Q: The target is a MerR family transcriptional regulator from Bacillales.

Target sequence: MYTIRQVAELTGFSPDTLRYYEKIGLLKSPQRSSGGVRTYSDDDVHLVTSLNCLKKTGLSLEDIKEFIQEGQCFENHSSIWDLNDIETLSGRSKILSEHLNSLEKQRRELDNIIKQTKVKLDYYNDILNGTIKLEEAKEISK

Starting minibinder: STRLKILFEIYKRGLKKAKKKGDKMGIIDALFSLYNLKREAEENPDELSKEDMEELKRIIKEN

The predicted pose of the binder on its target:
């Protein structure tokens, strides 16, 4: 069992962030000790690290909540993939596929920004090293 | 114990528990977390012992 401070150290979230995620339903409420102190299990810590991993991909909190909630059932006593398992995987695949498409669009936008930034940087450096005189520089910076 | 060592033990226990229950989604989630742990350990080689790294690689390969 882990305290909120221990979970924060393990996962990189602040205790305030962990409380906020509990408040908005992104994380399940942990068990409380007899003194009312939050106590986190292995399963709780694993859920928090999964949330952190998903957040680092840039998914919205709404999409993360949907992703995590679809995989909350931990008791499946069948060795056979059932319809519920397939629906969970399909839902998660759709969320990730749509996110990947958005990320590819953002990557193309970022590539354009980097290109524009390099042009401006080269221009300033050319002025600084004397390659471009000030009068010529006005035509390029446009 | 390092942060990565503590997480490795948590994920190993989670994988064992999921396999015992036949929890297929739990197995998938544990293996994915172990895979991400491996990548983080490769970037921070002092955070996980050589012995634990070899065990981690074996678990991923066998599953």
């Amino acid at each position: 069992m882990y305290t909120i401070r221990q979970v924060a150290e393990l996962t990189g979230f602040s205790p305030d962030t962990l409380r906020y995620y509990e408040k908005i339903g992104l994380l399940k409420s942990p068990q409380r000790s007899s003194g009312g102190v939050r106590t986190y299990s292995d399963d709780d810590v694993h859920l928090v690290t999964s949330l952190n991993c998903l957040k680092k991909t840039g998914l919205s909190l709404e999409d993360i909540k949907e992703f995590i909630q679809e995989g909350q059932c931990f008791e499946n006593h069948s060795s056979i993939w059932d319809l519920n398992d397939i629906e969970t995987l399909s839902g998660r695949s759709k969320i990730l596929s749509e996110h990947l498409n958005s990320l590819e669009k953002q990557r193309r936008e970022l590539d354009n920004i980097i290109k524009q930034t390099k042009v401006k940087l080269d221009y300033y450096n050319d002025i600084l090293n004397g390659t471009i005189k000030l009068e010529e520089a006005k035509e390029i910076s446009k | 114990s390092t942060r990565l060592k503590i997480l490795f033990e948590i994920y190993k226990r989670g994988l064992k528990k999921a396999k015992k229950k036949g929890d297929k989604m739990g197995i998938i989630d544990a293996l994915f977390s172990l895979y991400n742990l491996k990548r983080e350990a490769e970037e921070n080689p002092d955070e996980l012992s050589k012995e634990d790294m070899e065990e981690l690689k074996r678990i991923i390969k066998e599953n």

A: Every structure and binding outcome discussed here is computed, not measured.

Q: Trial 1 is R3M/Y11D, in the binder's first helix. R3 packs against target L10 and hydrogen-bonds to its backbone, while Y11 rests on target H46 and hydrogen-bonds to T49. What happens?

A: Predicted affinity falls sharply. M3 keeps the packing without the hydrogen bond, D11 only grazes target H46, and binder S33 loses H46 too. Both replacements lack the original hydrogen-bond donors, so either could be responsible.

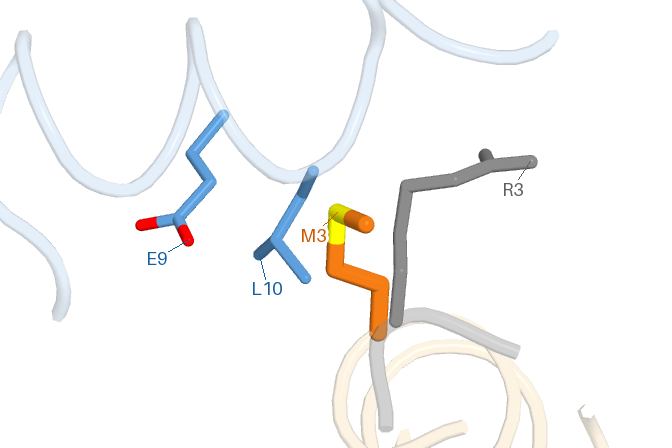
R3M beside target E9 and L10, with the old side chain gray, the new one orange and target residues blue. In every panel, a dashed line is a polar contact in that particular model; the description keeps to bonds found in a majority of the models.

Q: Trial 2 makes I10S/R13K in the same helix. I10 packs against target Y2, D42 and V45, and R13 forms a salt bridge with D42.

A: This is expected to be a much weaker binder, and it cannot be placed reliably on the target. Serine probably leaves isoleucine's space unfilled, and lysine, though still positive, may not reproduce arginine's geometry.

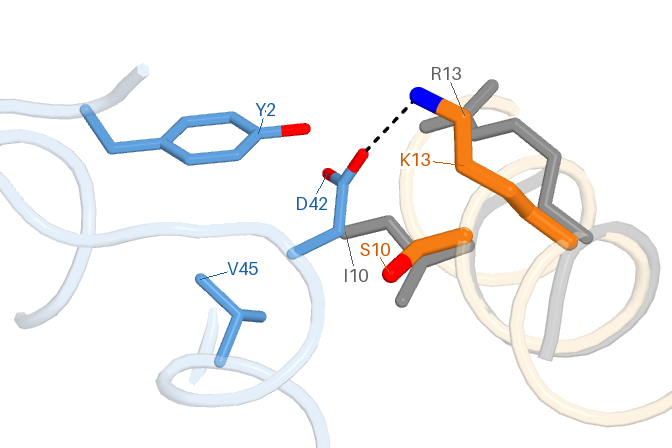
I10S/R13K with target Y2, D42 and V45.

Q: What about R13Q/K24R in trial 3? R13 pairs with target D42. K24, in the second helix, lies along target S79, I80 and W81 and hydrogen-bonds to the backbone of S78 and S79.

A: The pair is predicted to weaken binding. R24 keeps those contacts and adds a bond to the target's I80 backbone, but Q13 holds nothing steadily. The lost salt bridge is the likelier cause.

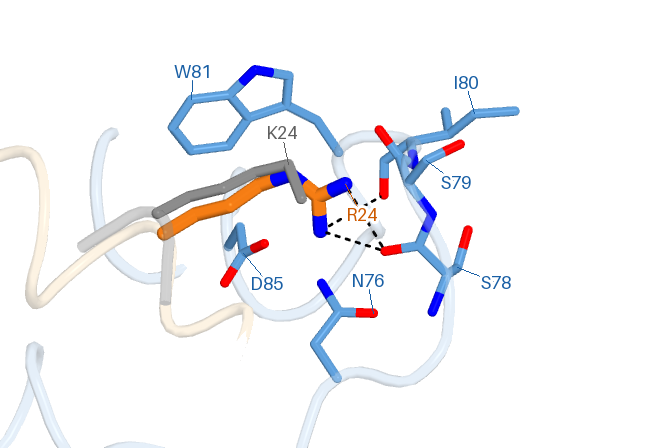
K24R along target S78, S79, I80 and W81.

Q: Trial 4 is R3Y/I10R. R3 holds target L10, and I10 sits against target Y2, D42 and V45.

A: Predicted affinity falls steeply, and no trustworthy pose emerges. A long, charged arginine plausibly fits poorly where isoleucine packed, although tyrosine's share is unknown.

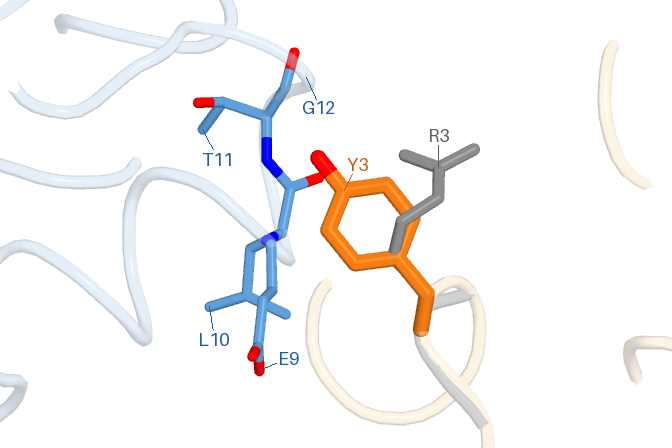
R3Y near target E9, L10, T11 and G12, with the variant laid onto the earlier design's pose.

Q: In trial 5, L7A/R13Q changes a first-helix leucine touching target L10 and the arginine paired with target D42.

A: The result is expected to be a far weaker binder, with an uncertain placement. R13Q did less badly alongside K24R, which hints that trimming the hydrophobic L7 carries its own cost.

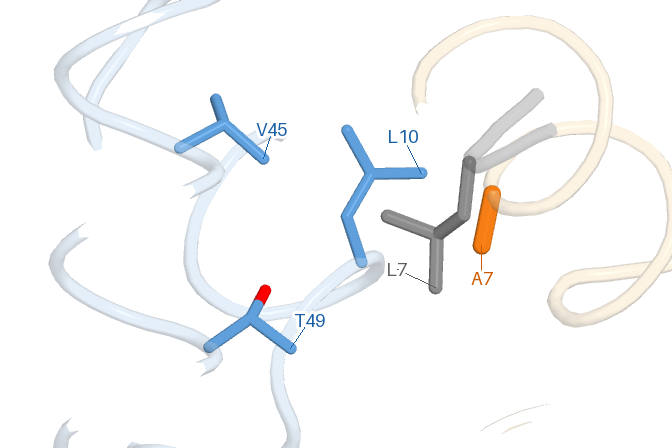
L7A with target L10, V45 and T49.

Q: Trial 6 brings K21Y/F32R. K21, in the first helix, only brushes the target loop from F74 to H77. F32, in the second, packs on target C53.

A: Predicted affinity falls. Neither new residue finds a lasting contact, and binder M25 and I28 lose target R92 and W81, respectively. Replacing a hydrophobic ring with a charge may unsettle the second helix's fit.

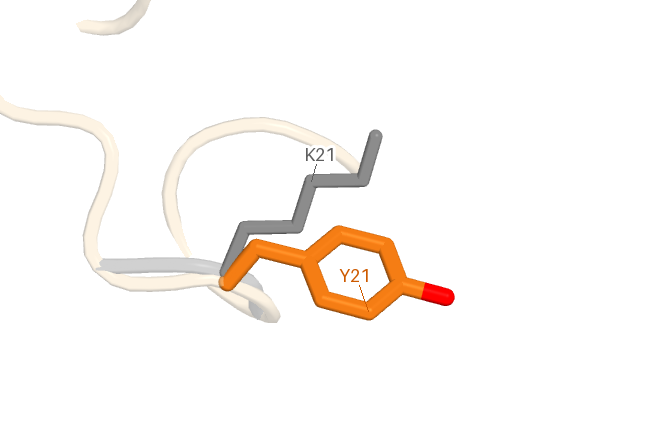
K21Y, with the old binder laid onto the new pose and no target residue close enough to draw.

Q: How does K24R/M25I fare in trial 7? K24 holds the target loop from S78 to W81, and its neighbor M25 packs against target T88, L89 and R92.

A: Predicted affinity is essentially unchanged, so the starting design stays. R24 makes lysine's contacts, while I25 keeps target T88 and L89 and trades R92 for G71 and D85. Both mutations conserve the side chain's character, which may explain the tolerance.

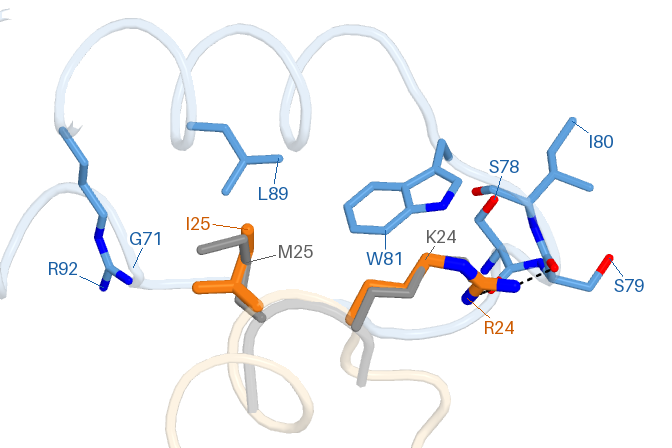
K24R/M25I with target G71, S78 to W81, L89 and R92.

Q: Trial 8 is D23N/M25I. D23, in the loop between the binder's helices, touches target F74, and M25 touches target T88, L89 and R92.

A: These mutations are predicted to strengthen binding, and both carry forward into the best design so far. I25 packs on target D85, T88 and L89, while N23 has no stable contact. Removing a negative charge near a hydrophobic ring may help, as may the branched isoleucine, but the contacts do not settle it.

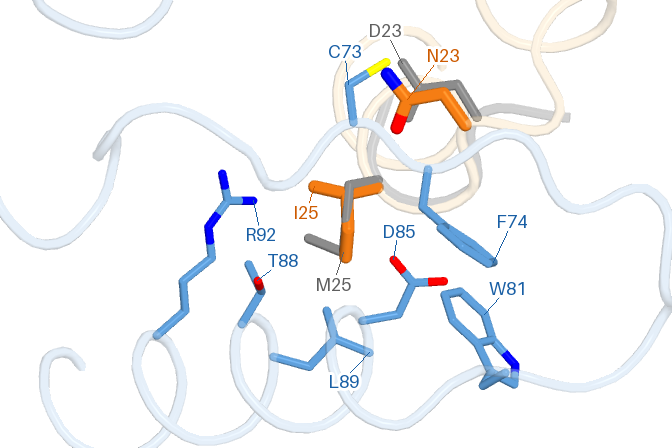
D23N/M25I with target F74, D85, T88, L89 and R92.

Q: Trial 9 adds Y11R/S33D to that design. Y11 contacts target H46 and T49, and S33, in the second helix, packs on and hydrogen-bonds to H46.

A: Predicted affinity falls a long way. D33 retains only the hydrogen bond, and R11 hardly reaches target T49. Both charges have now fared badly at binder position 11, suggesting that tyrosine's ring and hydroxyl matter, though neither was tried alone.

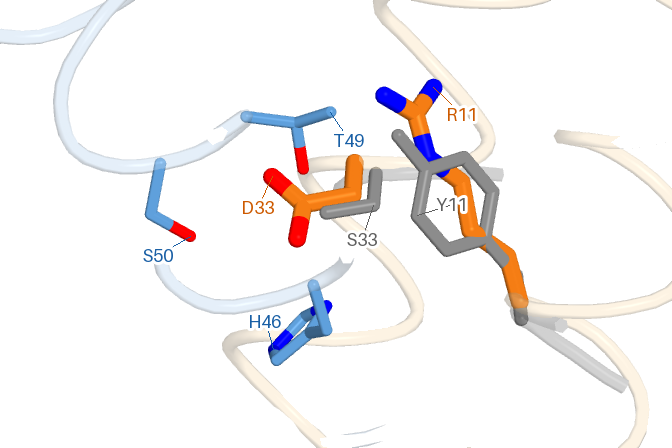
Y11R/S33D with target H46, T49 and S50.

Q: Trial 10 is G14S/A30R. G14, in the first helix, has no regular target contact, and A30, in the second, just grazes target H46.

A: This is expected to be a stronger binder, and it becomes the best design so far. S14 hydrogen-bonds to target D43, while R30 forms a salt bridge with D43 and packs on H46. Nearby, binder Y11 gains packing on target T49, and binder R13 on target D42. Giving the acidic D43 two more partners probably helps, though the credit cannot be divided.

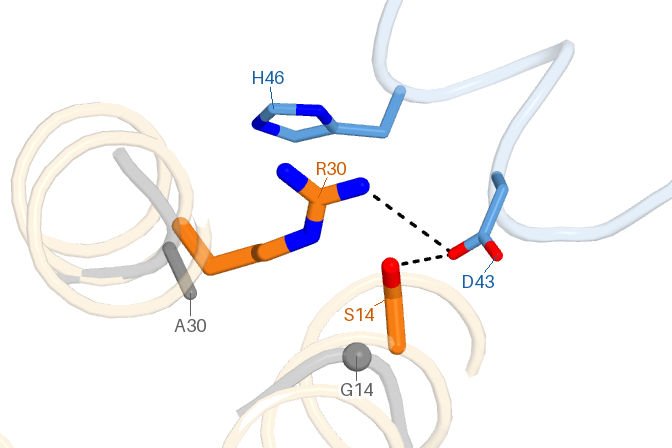
G14S/A30R with target D43 and H46.

Q: In trial 11, E9D/L48F alters a first-helix residue and a loop residue, neither in steady contact with the target.

A: Predicted affinity stays about level, and the mutations are not kept. D9 and F48 do not engage the target either, which presumably explains the indifference.

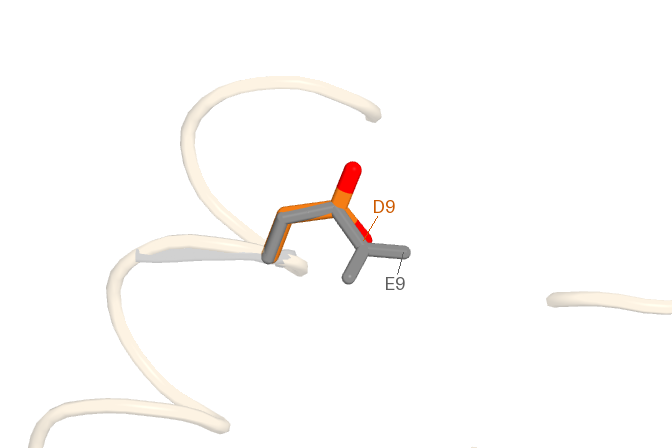
E9D, with no target residue near enough to draw.

Q: Trial 12 is K24R/R30F. K24 binds the target loop from S78 to W81, and R30 contacts target D43 and H46.

A: The combination is predicted to weaken binding greatly. R24 still holds the loop. F30 packs on target H46 but cannot form the salt bridge, and the packing recently gained by binder Y11 and R13 disappears. Since K24R was tolerated alongside M25I, suspicion falls on R30F.

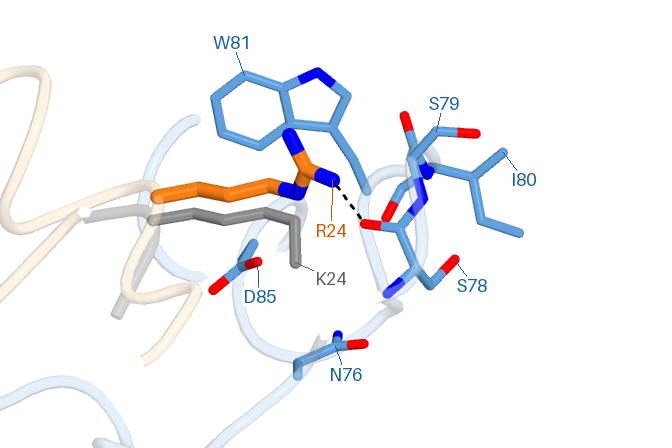
K24R beside target S78, S79, I80 and W81.

Q: What does I6M/K21G do in trial 13? Both sit in the first helix, I6 against target L10 and K21 now against target F74.

A: It leaves predicted affinity much the same and is not adopted. M6 still packs on target L10, while G21 only skims target E75 and H77. Another hydrophobic side chain apparently serves at binder position 6, and K21's contact seems dispensable.

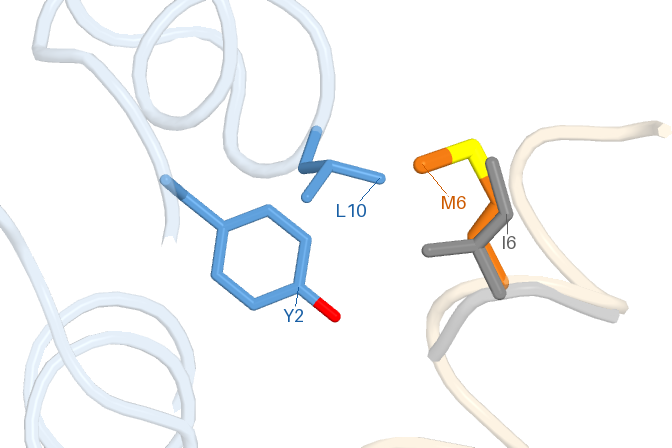
I6M with target Y2 and L10.

Q: Trial 14 is L7Q/R30H. L7 packs on target L10, while R30 pairs with target D43 and leans on H46.

A: A much weaker binder is expected. Q7 exchanges packing for a hydrogen bond to the target's L10 backbone, a bond that binder R3 loses. H30 engages target H46 but not D43, and binder Y11 lets go of target T49. The new hydrogen bonds seem poor substitutes for hydrophobic packing and a salt bridge.

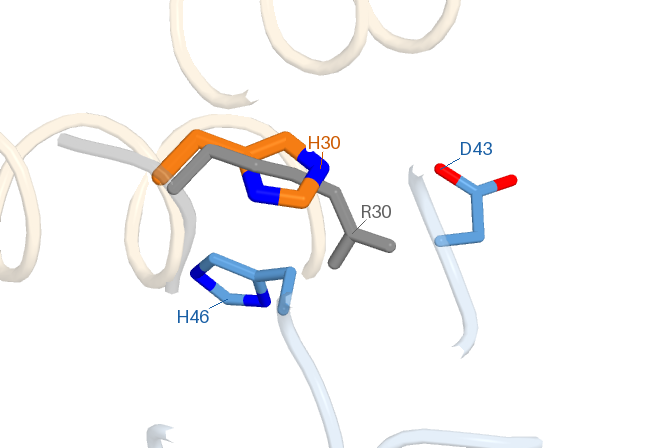
R30H with target D43 and H46.

Q: Trial 15 places two tyrosines, K24Y/R30Y, where K24 holds target S78 to W81 and R30 holds target D43 and H46.

A: Predicted affinity falls markedly. Y24 still packs along the loop and bonds to the backbone of target S79. Y30 packs on target H46 and even hydrogen-bonds to D43, so a neutral donor may not replace arginine's charge, although K24Y could also contribute.

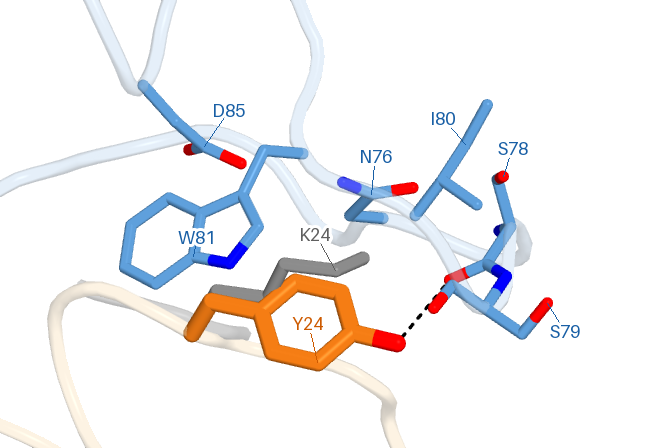
K24Y along target S78, S79, I80 and W81.

Q: Trial 16 is N23T/R30A. The loop residue N23 scarcely touches target F74, and R30 contacts target D43 and H46.

A: This is predicted to weaken binding, even though T23 gains packing on target C73 and E75. A30 barely reaches target H46, and binder S14 shifts its hydrogen bond from target D43 to H46. D43 thus loses two partners, which probably outweighs the gains in the loop.

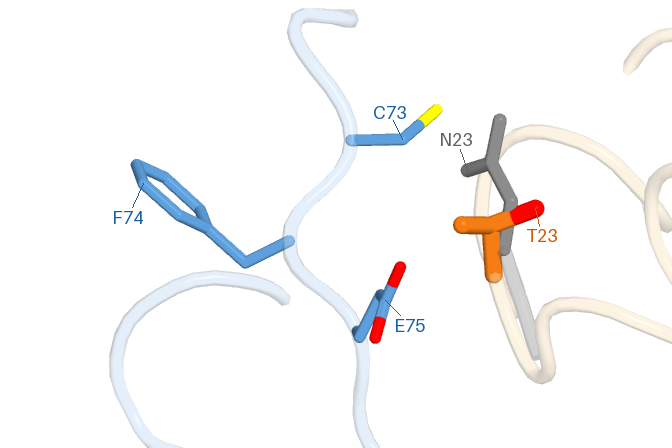
N23T with target C73, F74 and E75.

Q: In trial 17, I10Q/K21R changes the isoleucine against target Y2, D42 and V45, and the lysine against target F74.

A: Predicted affinity falls heavily. R21 gains a salt bridge with target E75, but Q10 keeps only D42 and V45, losing Y2. Serine, arginine and glutamine at binder position 10 have all accompanied large predicted losses, suggesting that it needs a hydrophobic side chain.

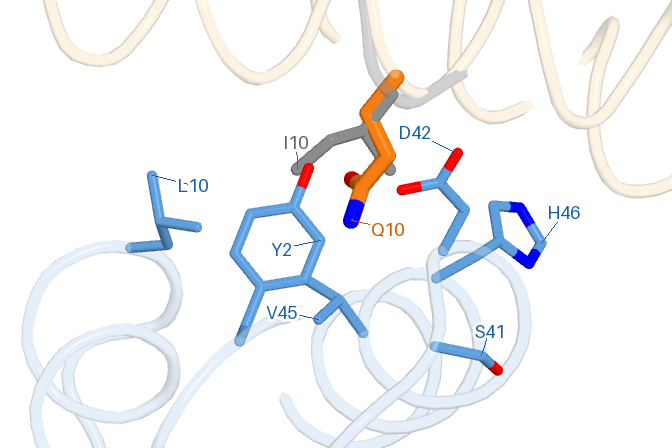
I10Q with target Y2, D42, V45 and H46.

Q: Trial 18, I25M/R30A, restores two starting residues. I25 packs on target D85, T88 and L89, and R30 contacts target D43 and H46.

A: The variant is expected to be a far weaker binder. M25 trades target D85 for R92, and A30 gives up the salt bridge. The drop exceeds that of N23T/R30A, so isoleucine may be useful at position 25, or T23 may have cushioned the earlier loss.

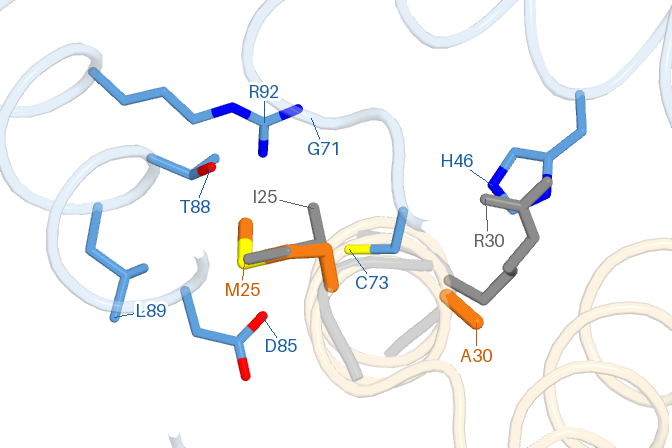
I25M/R30A with target H46, D85, T88, L89 and R92.

Q: Trial 19 is D29H/R30W, in the second helix. D29 forms a salt bridge with target R92, and its backbone hydrogen-bonds to target H46. R30 contacts target D43 and H46.

A: The mutations are predicted to weaken binding severely, with no dependable pose to inspect. Losing the charges behind two salt bridges is a plausible cause, and tryptophan's bulk may add to it.

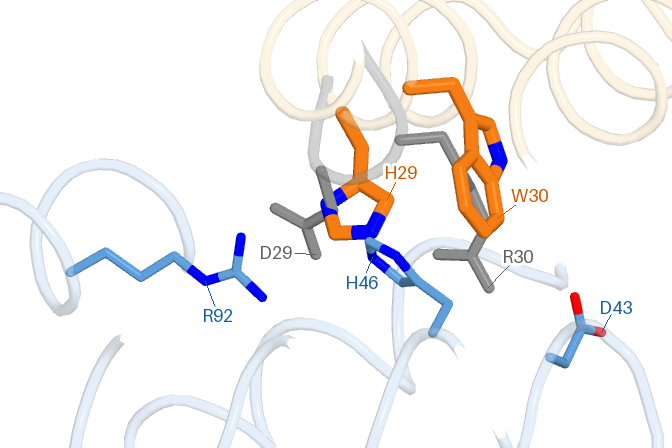
D29H/R30W with target D43, H46 and R92.

Q: Which design is best overall?

A: The one from trial 10, carrying G14S/D23N/M25I/A30R. It is expected to be a much stronger binder than the starting design, and its interface is predicted with confidence.

Final sequence: STRLKILFEIYKRSLKKAKKKGNKIGIIDRLFSLYNLKREAEENPDELSKEDMEELKRIIKEN

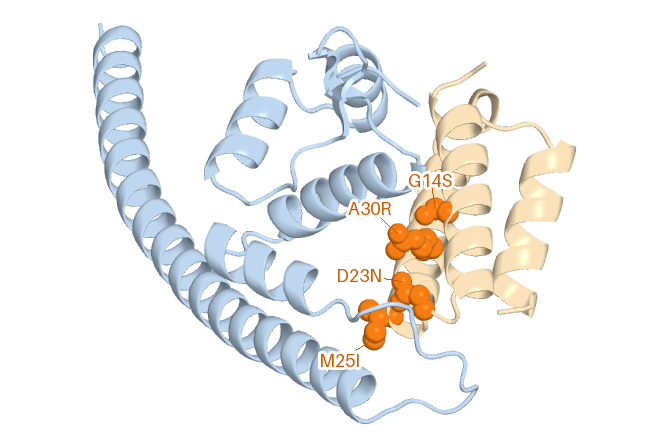
The whole final complex, with the target pale blue, the binder pale orange and side chains that differ from the start as orange spheres.

Q: What does this target want from a binder?

A: The predictions favor hydrophobic packing flanked by complementary charges, though paired mutations make each position's role an inference. On the binder's first helix, they favor I10 against target Y2, D42 and V45, and Y11 against target H46 and T49. Binder R3, L7 and a hydrophobic residue at position 6 cover target L10.

The target's acidic pair draws positive charges and hydrogen-bond donors: binder R13 for D42, and binder S14, K17 and R30 for D43. Every variant that replaces R30 is predicted to bind more weakly.

On the second helix, the predictions accept lysine or arginine at position 24 against the target's S78 to W81 loop. They favor hydrophobic I25 against target T88 and L89, with neutral N23 in the preceding binder loop. Binder I28 packs on target W81, D29 pairs with target R92, and S33 hydrogen-bonds to target H46.

They disfavor polar replacements at binder position 10, charges at 11, a small or polar residue at 7, and giving up arginine at 13 or 30. Extra contacts at the edge of the interface do not appear to repay losses at these central positions.